Client: The target is the putative lipoprotein LppO from Mycobacterium tuberculosis: CSAHSGPGSPPSAPSAPAAATVMVEGHTHTISGVVECRTSPAVRTATPSESGTQTTRVNAHDDSASVTLSLSDSTPPDVNGFGISLKIGSVDYQMPYQPVQSPTQVEATRQGKSYTLTGTGHAVIPGQTGMRELPFGVHVTCP

The starting binder is an antibody Fv, its heavy (HC) and light (LC) chains each numbered sequentially: VH: QVQLVQSGAEVKKPGASVKVSCKAFGYTFTDYVIHWVRQAPGQGLEWVGWIYPKNAKTNYAQKFQGRVTMTRDTSISTAYMELSRLRSDDTAVYYCARDERYYGYLAIWGQGTMVTVSS VL: DIQMTQSPSSVSASVGDRVTIACRASESISFLLNWYQQRPGKAPQLLIYAAKTLASGVPSRFSGSGSGTDFTLTINSLQPEDFATYYCQQYFYGLYTFGGGTKLEIK

This is the structural model for those sequences.
Amino acid sequence: CSAHSGPGSPPSAPSAPAAATVMVEGHTHTISGVVECRTSPAVRTATPSESGTQTTRVNAHDDSASVTLSLSDSTPPDVNGFGISLKIGSVDYQMPYQPVQSPTQVEATRQGKSYTLTGTGHAVIPGQTGMRELPFGVHVTCP
Amino acid sequence: QVQLVQSGAEVKKPGASVKVSCKAFGYTFTDYVIHWVRQAPGQGLEWVGWIYPKNAKTNYAQKFQGRVTMTRDTSISTAYMELSRLRSDDTAVYYCARDERYYGYLAIWGQGTMVTVSS
Amino acid sequence: DIQMTQSPSSVSASVGDRVTIACRASESISFLLNWYQQRPGKAPQLLIYAAKTLASGVPSRFSGSGSGTDFTLTINSLQPEDFATYYCQQYFYGLYTFGGGTKLEIK
Repeated sequence: CSAHSGPGSPPSAPSAPAAATVMVEGHTHTISGVVECRTSPAVRTATPSESGTQTTRVNAHDDSASVTLSLSDSTPPDVNGFGISLKIGSVDYQMPYQPVQSPTQVEATRQGKSYTLTGTGHAVIPGQTGMRELPFGVHVTCP
Repeated sequence: QVQLVQSGAEVKKPGASVKVSCKAFGYTFTDYVIHWVRQAPGQGLEWVGWIYPKNAKTNYAQKFQGRVTMTRDTSISTAYMELSRLRSDDTAVYYCARDERYYGYLAIWGQGTMVTVSS
Repeated sequence: DIQMTQSPSSVSASVGDRVTIACRASESISFLLNWYQQRPGKAPQLLIYAAKTLASGVPSRFSGSGSGTDFTLTINSLQPEDFATYYCQQYFYGLYTFGGGTKLEIK
């Protein structure tokens, strides 16, 4: 993701403001809505359910896109799940992710208050049959 | 052709344990998560947890933490749910269901196992 | 935990009616919501997944809508086989929660 960083510029950048950017199939959109990030204790069971000690849930949306993420405080973060939607033209792509249930590889990194997720996901297009495997990316900075 | 077949009804006393089995047919057992969902008489559906047979990873609803154990035997394509320290309000039909990968929906359900907990 | 609230808890309707059932999540779950139909004495059957996508074999009179926290199942032109209990189910983050159900009865 490169939405707010300019290569070749002297760093006079302050800390990045809260923002969310989603990419599906090479189409990138910066979400105009408020980025909400809420952190709570990790849910624990007799067997592992969430790693780390805390889970951060991220929500952001506008008329064109939505991002809902669940991320651990591990290093690197575990992605407990996500839902990404993006309108590309008149087509609404919906990409869910559940790590234990999907062969899809998702990589997540954290730097400060920012998270970057990349990989290939499986998208549903309402009104169309089948699933499409598409590259995706998410970059989010929490307030 | 694809189906899940559960063990028969159980009657238990409070404080006992019950172990329900769910045998899979017609597909590769280790490729799909198995969920357990219960339904008390006249009540709604309540998710208990899931197991991924490939690696035995589990996730349980908070309400059942410490009382439920989900296991599987891949050699006979069978998932198990054991619920301990039974109470009368554990009386319910217990279903196993197969998750479709990617989307978190439950398309294939077992026939259900009635578990009755009474003195 | 995410709570799912269904409304109404029951509805009485006639064959041919249009019925709308609502499901509300306590937190945003994006499109990560499924709908099930359960006839008396039977296991539930999937109707809709990903909020809007009809499962294989489901008649087009069923439709789903919504995103975020508010979701709707609509049945246009009710048929006799549609009298059942309907459940929404969220699957955000790998945790699953069902709504309380809506019983649809023949008037």

Consultant: Every structure and outcome here is a computed prediction, not a laboratory measurement.

Client: The first step is HC G104Y in CDR-H3, where the glycine only grazes target Q101. Any binding penalty?

Consultant: None; a gain is predicted, and the mutation is kept. The tyrosine lies against target P96, Y97 and Q98 and hydrogen-bonds to the backbone of Q98. It probably fills space that glycine, lacking a side chain, leaves empty.

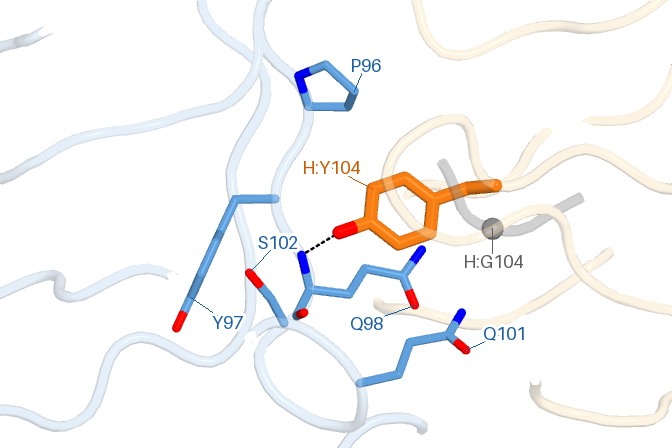
HC G104Y beside target P96, Y97 and Q98, with the old residue gray, the new one orange and the target's residues blue. Throughout, dashed lines are the polar contacts of just the one model drawn; a bond that most other predictions lack is treated as absent in the text.

Client: LC T53 in CDR-L2 touches target P126. How does LC T53L compare with the running best?

Consultant: It probably matches it, so threonine stays. Leucine reaches target V124 as well as P126, but the added nonpolar contact seems to be worth little.

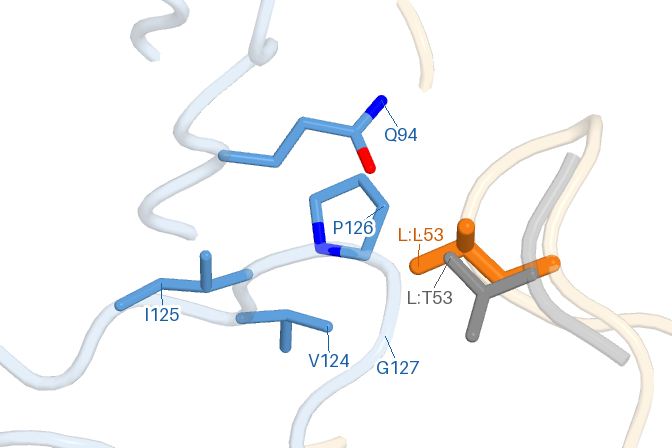
LC T53L near target V124, I125 and P126.

Client: LC Y93 in CDR-L3 rests on target R57 and S70. Is binding preserved, improved or reduced following LC Y93F?

Consultant: Preserved, in the prediction, and tyrosine is retained. Phenylalanine keeps target S70, leaves R57, and meets P48, T68, L69 and G81. The hydroxyl appears dispensable when the ring can find other packing nearby.

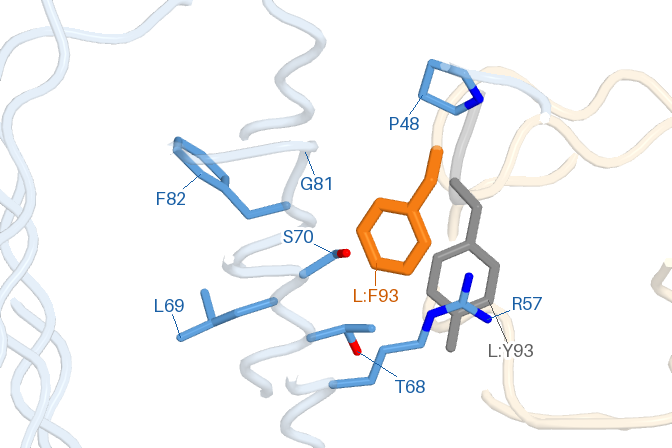
LC Y93F with target P48, R57, T68, L69 and S70.

Client: HC Y103 in CDR-H3 contacts target V124, G130 and M131, with a hydrogen bond to the G130 backbone. Would HC Y103F make a poorer binder?

Consultant: No, it is expected to be about as good, and the running best stands. The hydrogen bond goes, but the ring stays on target V124 and M131 and adds P96, H122 and A123. That packing may offset the loss.

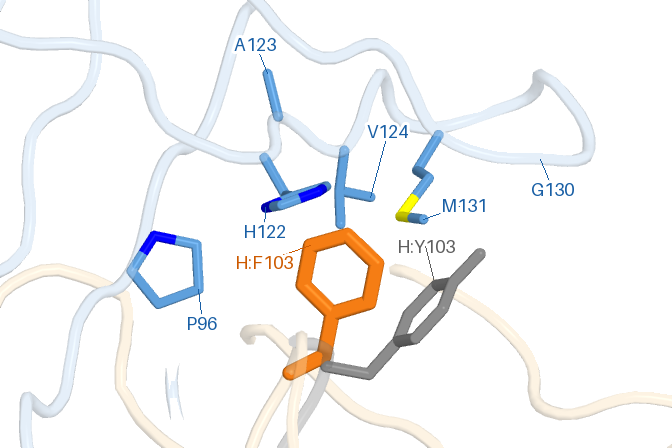
HC Y103F among target P96, H122, V124, G130 and M131.

Client: HC Y52 in CDR-H2 leans on target V100 and Q101. Say we introduce HC Y52I. Gain, loss or no real change?

Consultant: No real change is predicted, so it is not carried forward. Isoleucine gives up target Q101 but still covers V100, suggesting that an aliphatic side chain serves this hydrophobic spot as well as a ring.

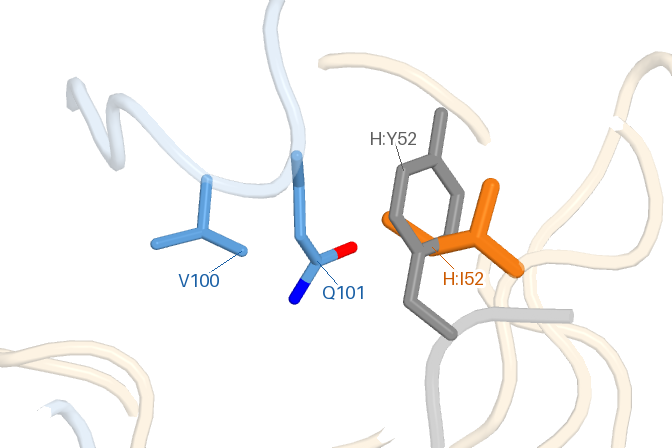
HC Y52I next to target V100 and Q101.

Client: LC Y96 in CDR-L3 just brushes target Q98. Any binding penalty from LC Y96W?

Consultant: Yes, a predicted penalty, so tyrosine stays. Tryptophan touches target T47, while LC F31 loses target M95 and HC N59 loses target T47. The larger ring may unsettle the interface, but the contacts give no clear cause.

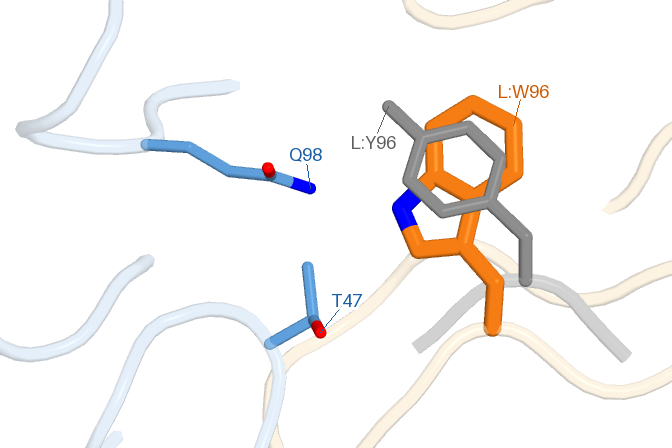
LC Y96W with target T47 and Q98.

Client: HC V33 in CDR-H1 sits against target Q101 and hydrogen-bonds to it through its own backbone. Evaluate HC V33A against the running best.

Consultant: It probably performs about the same, and valine remains. Alanine preserves both interactions with target Q101. A backbone bond needs no particular side chain, which may explain the tolerance.

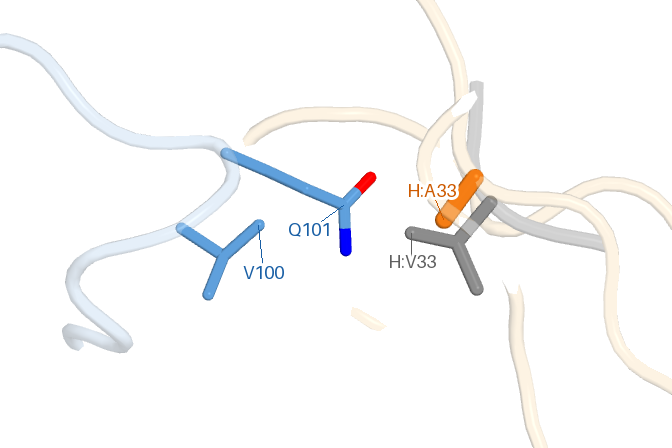
HC V33A beside target V100 and Q101.

Client: LC F31 in CDR-L1 spans target G83, I84, S85, Q94, M95 and P96. Does LC F31M preserve, improve or reduce binding?

Consultant: It reduces predicted binding, and the mutation is dropped. Methionine keeps target G83 and Q94 through P96 but loses I84 and S85. A flexible chain probably covers these strands less well than a broad, rigid ring.

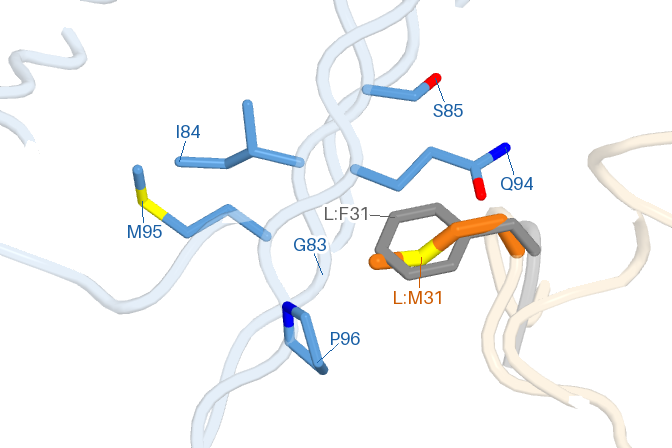
LC F31M with target G83 through S85 and Q94 through P96.

Client: Back to LC T53, on target P126. Suppose LC T53V were present. Would the binder be poorer?

Consultant: No, it is modelled as about equally good, so threonine stays again. Valine has a similar shape and still touches target P126. Together with leucine, this suggests that neither the hydroxyl nor extra hydrophobicity matters much here.

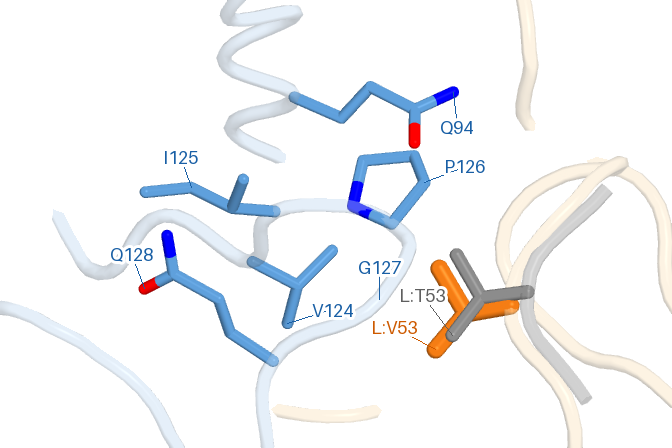
LC T53V near target V124, P126 and Q128.

Client: LC F92 in CDR-L3 lies against target T68 and L69. With LC F92L, is there a gain, a loss or no real change?

Consultant: A predicted gain, and it joins HC G104Y in the running best. Leucine touches only target T68, but neighboring LC Y93 gains contact with that residue and a hydrogen bond to the target's L69 backbone. HC Y104 also reaches target Q101. The smaller side chain may let other residues settle closer.

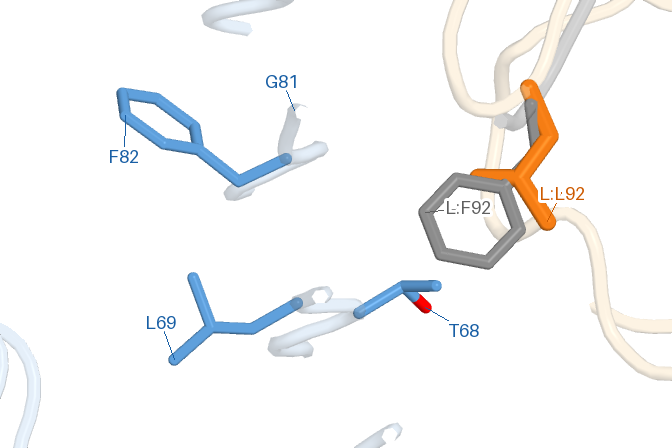
LC F92L with target T68, L69, G81 and F82.

Client: LC F31 still covers target G83 through S85 and Q94 through P96. Any binding penalty from LC F31Q?

Consultant: Yes, a large predicted penalty, so phenylalanine stays. Glutamine touches and hydrogen-bonds to target Q94 but abandons the rest of the patch, and HC D99 loses its bond to target Q101. As with methionine, lost coverage is the likely cause, and the new polar bond does not appear to repay it.

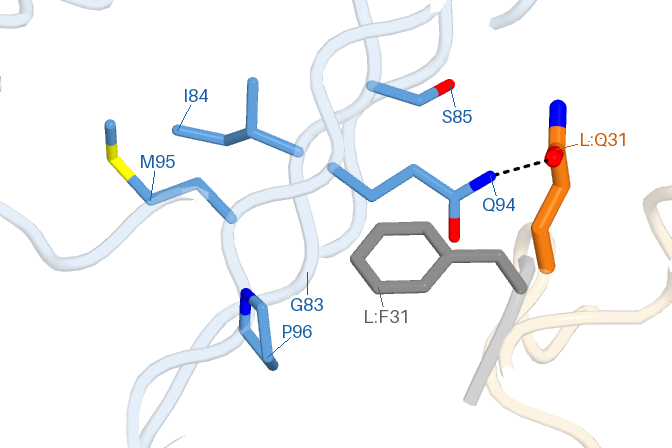
LC F31Q beside target I84, S85, Q94 and P96.

Client: HC V33 now simply rests against target Q101. How does HC V33T fare against the running best?

Consultant: It probably matches it and is not adopted. Threonine keeps the contact and hydrogen-bonds to target Q101 through both backbone and side chain. The hydroxyl may merely trade bonds with water for a bond with the target; alanine, valine and threonine all seem adequate.

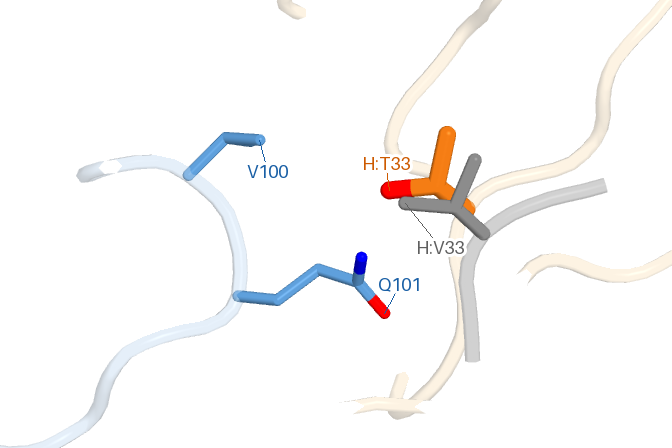
HC V33T next to target V100 and Q101.

Client: LC Y96 now hydrogen-bonds to target Q98. With LC F92L in place, is binding preserved, improved or reduced following LC Y96W?

Consultant: Preserved, by this prediction, and the running best is unchanged. Tryptophan loses the bond and only skims target Q98. The earlier penalty may depend on the surrounding loop, since the backgrounds differ only at LC position 92, but the contacts do not show how.

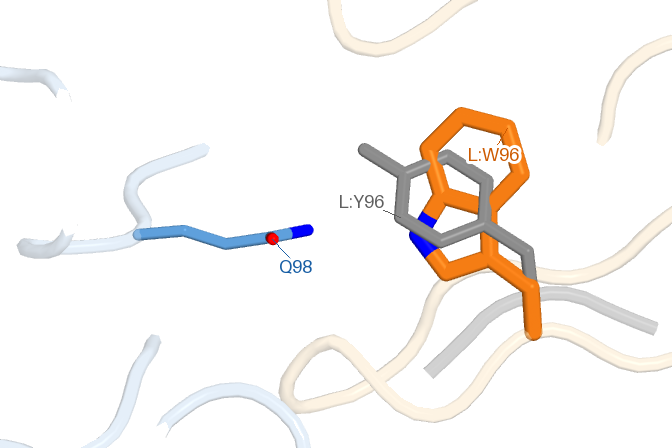
LC Y96W beside target Q98.

Client: LC S30 in CDR-L1 hydrogen-bonds to target S66. Suppose this step brings in LC S30N. Would the binder be poorer?

Consultant: No, it is predicted to be slightly better, and the mutation is kept. Asparagine retains the bond to target S66, touches and hydrogen-bonds to T68, and bonds to the G83 backbone. Its longer amide probably bridges polar groups that serine cannot span. LC Y93 loses contact with target T68, which may limit the benefit.

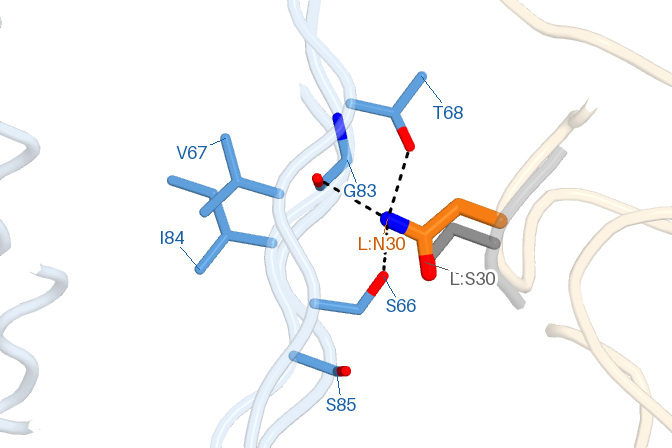
LC S30N with target S66, T68 and G83.

Client: Which design is best overall?

Consultant: The one carrying HC G104Y, LC F92L and LC S30N. It is predicted to be far better than the start, with a confidently modelled interface: VH: QVQLVQSGAEVKKPGASVKVSCKAFGYTFTDYVIHWVRQAPGQGLEWVGWIYPKNAKTNYAQKFQGRVTMTRDTSISTAYMELSRLRSDDTAVYYCARDERYYYYLAIWGQGTMVTVSS VL: DIQMTQSPSSVSASVGDRVTIACRASESINFLLNWYQQRPGKAPQLLIYAAKTLASGVPSRFSGSGSGTDFTLTINSLQPEDFATYYCQQYLYGLYTFGGGTKLEIK

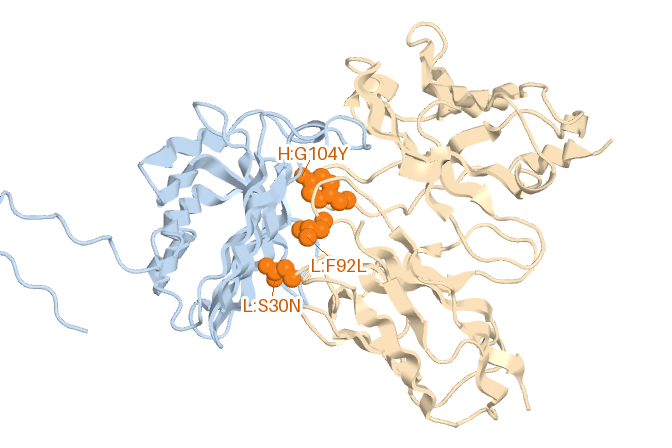
The final complex, with the target pale blue, the binder pale orange and the side chains that differ from the start as orange spheres.

Client: What does this target want from a binder?

Consultant: The predictions favor aromatic coverage around target P96: phenylalanine at LC 31 across the strands bearing I84 and M95, and tyrosine at HC 104 along target P96 to Q98. Near target T68, they favor leucine over phenylalanine at LC 92 and, slightly, asparagine over serine at LC 30.

Around that core, HC Y102 and Y103 cover target M131, HC W50 and Y52 cover target V100, and LC Y93 lies on target S70. Phenylalanine is tolerated at HC 103 or LC 93, as is isoleucine at HC 52. LC E27 and K52 form salt bridges with target R38 and D92, respectively, and HC D99 hydrogen-bonds to target Q101, though no step tests them. HC 33 and LC 53 accept the substitutions tried without benefit, so extra contacts alone do not promise a gain.

The predictions argue against methionine and especially glutamine at LC 31, and against tryptophan at LC 96, which is neutral at best.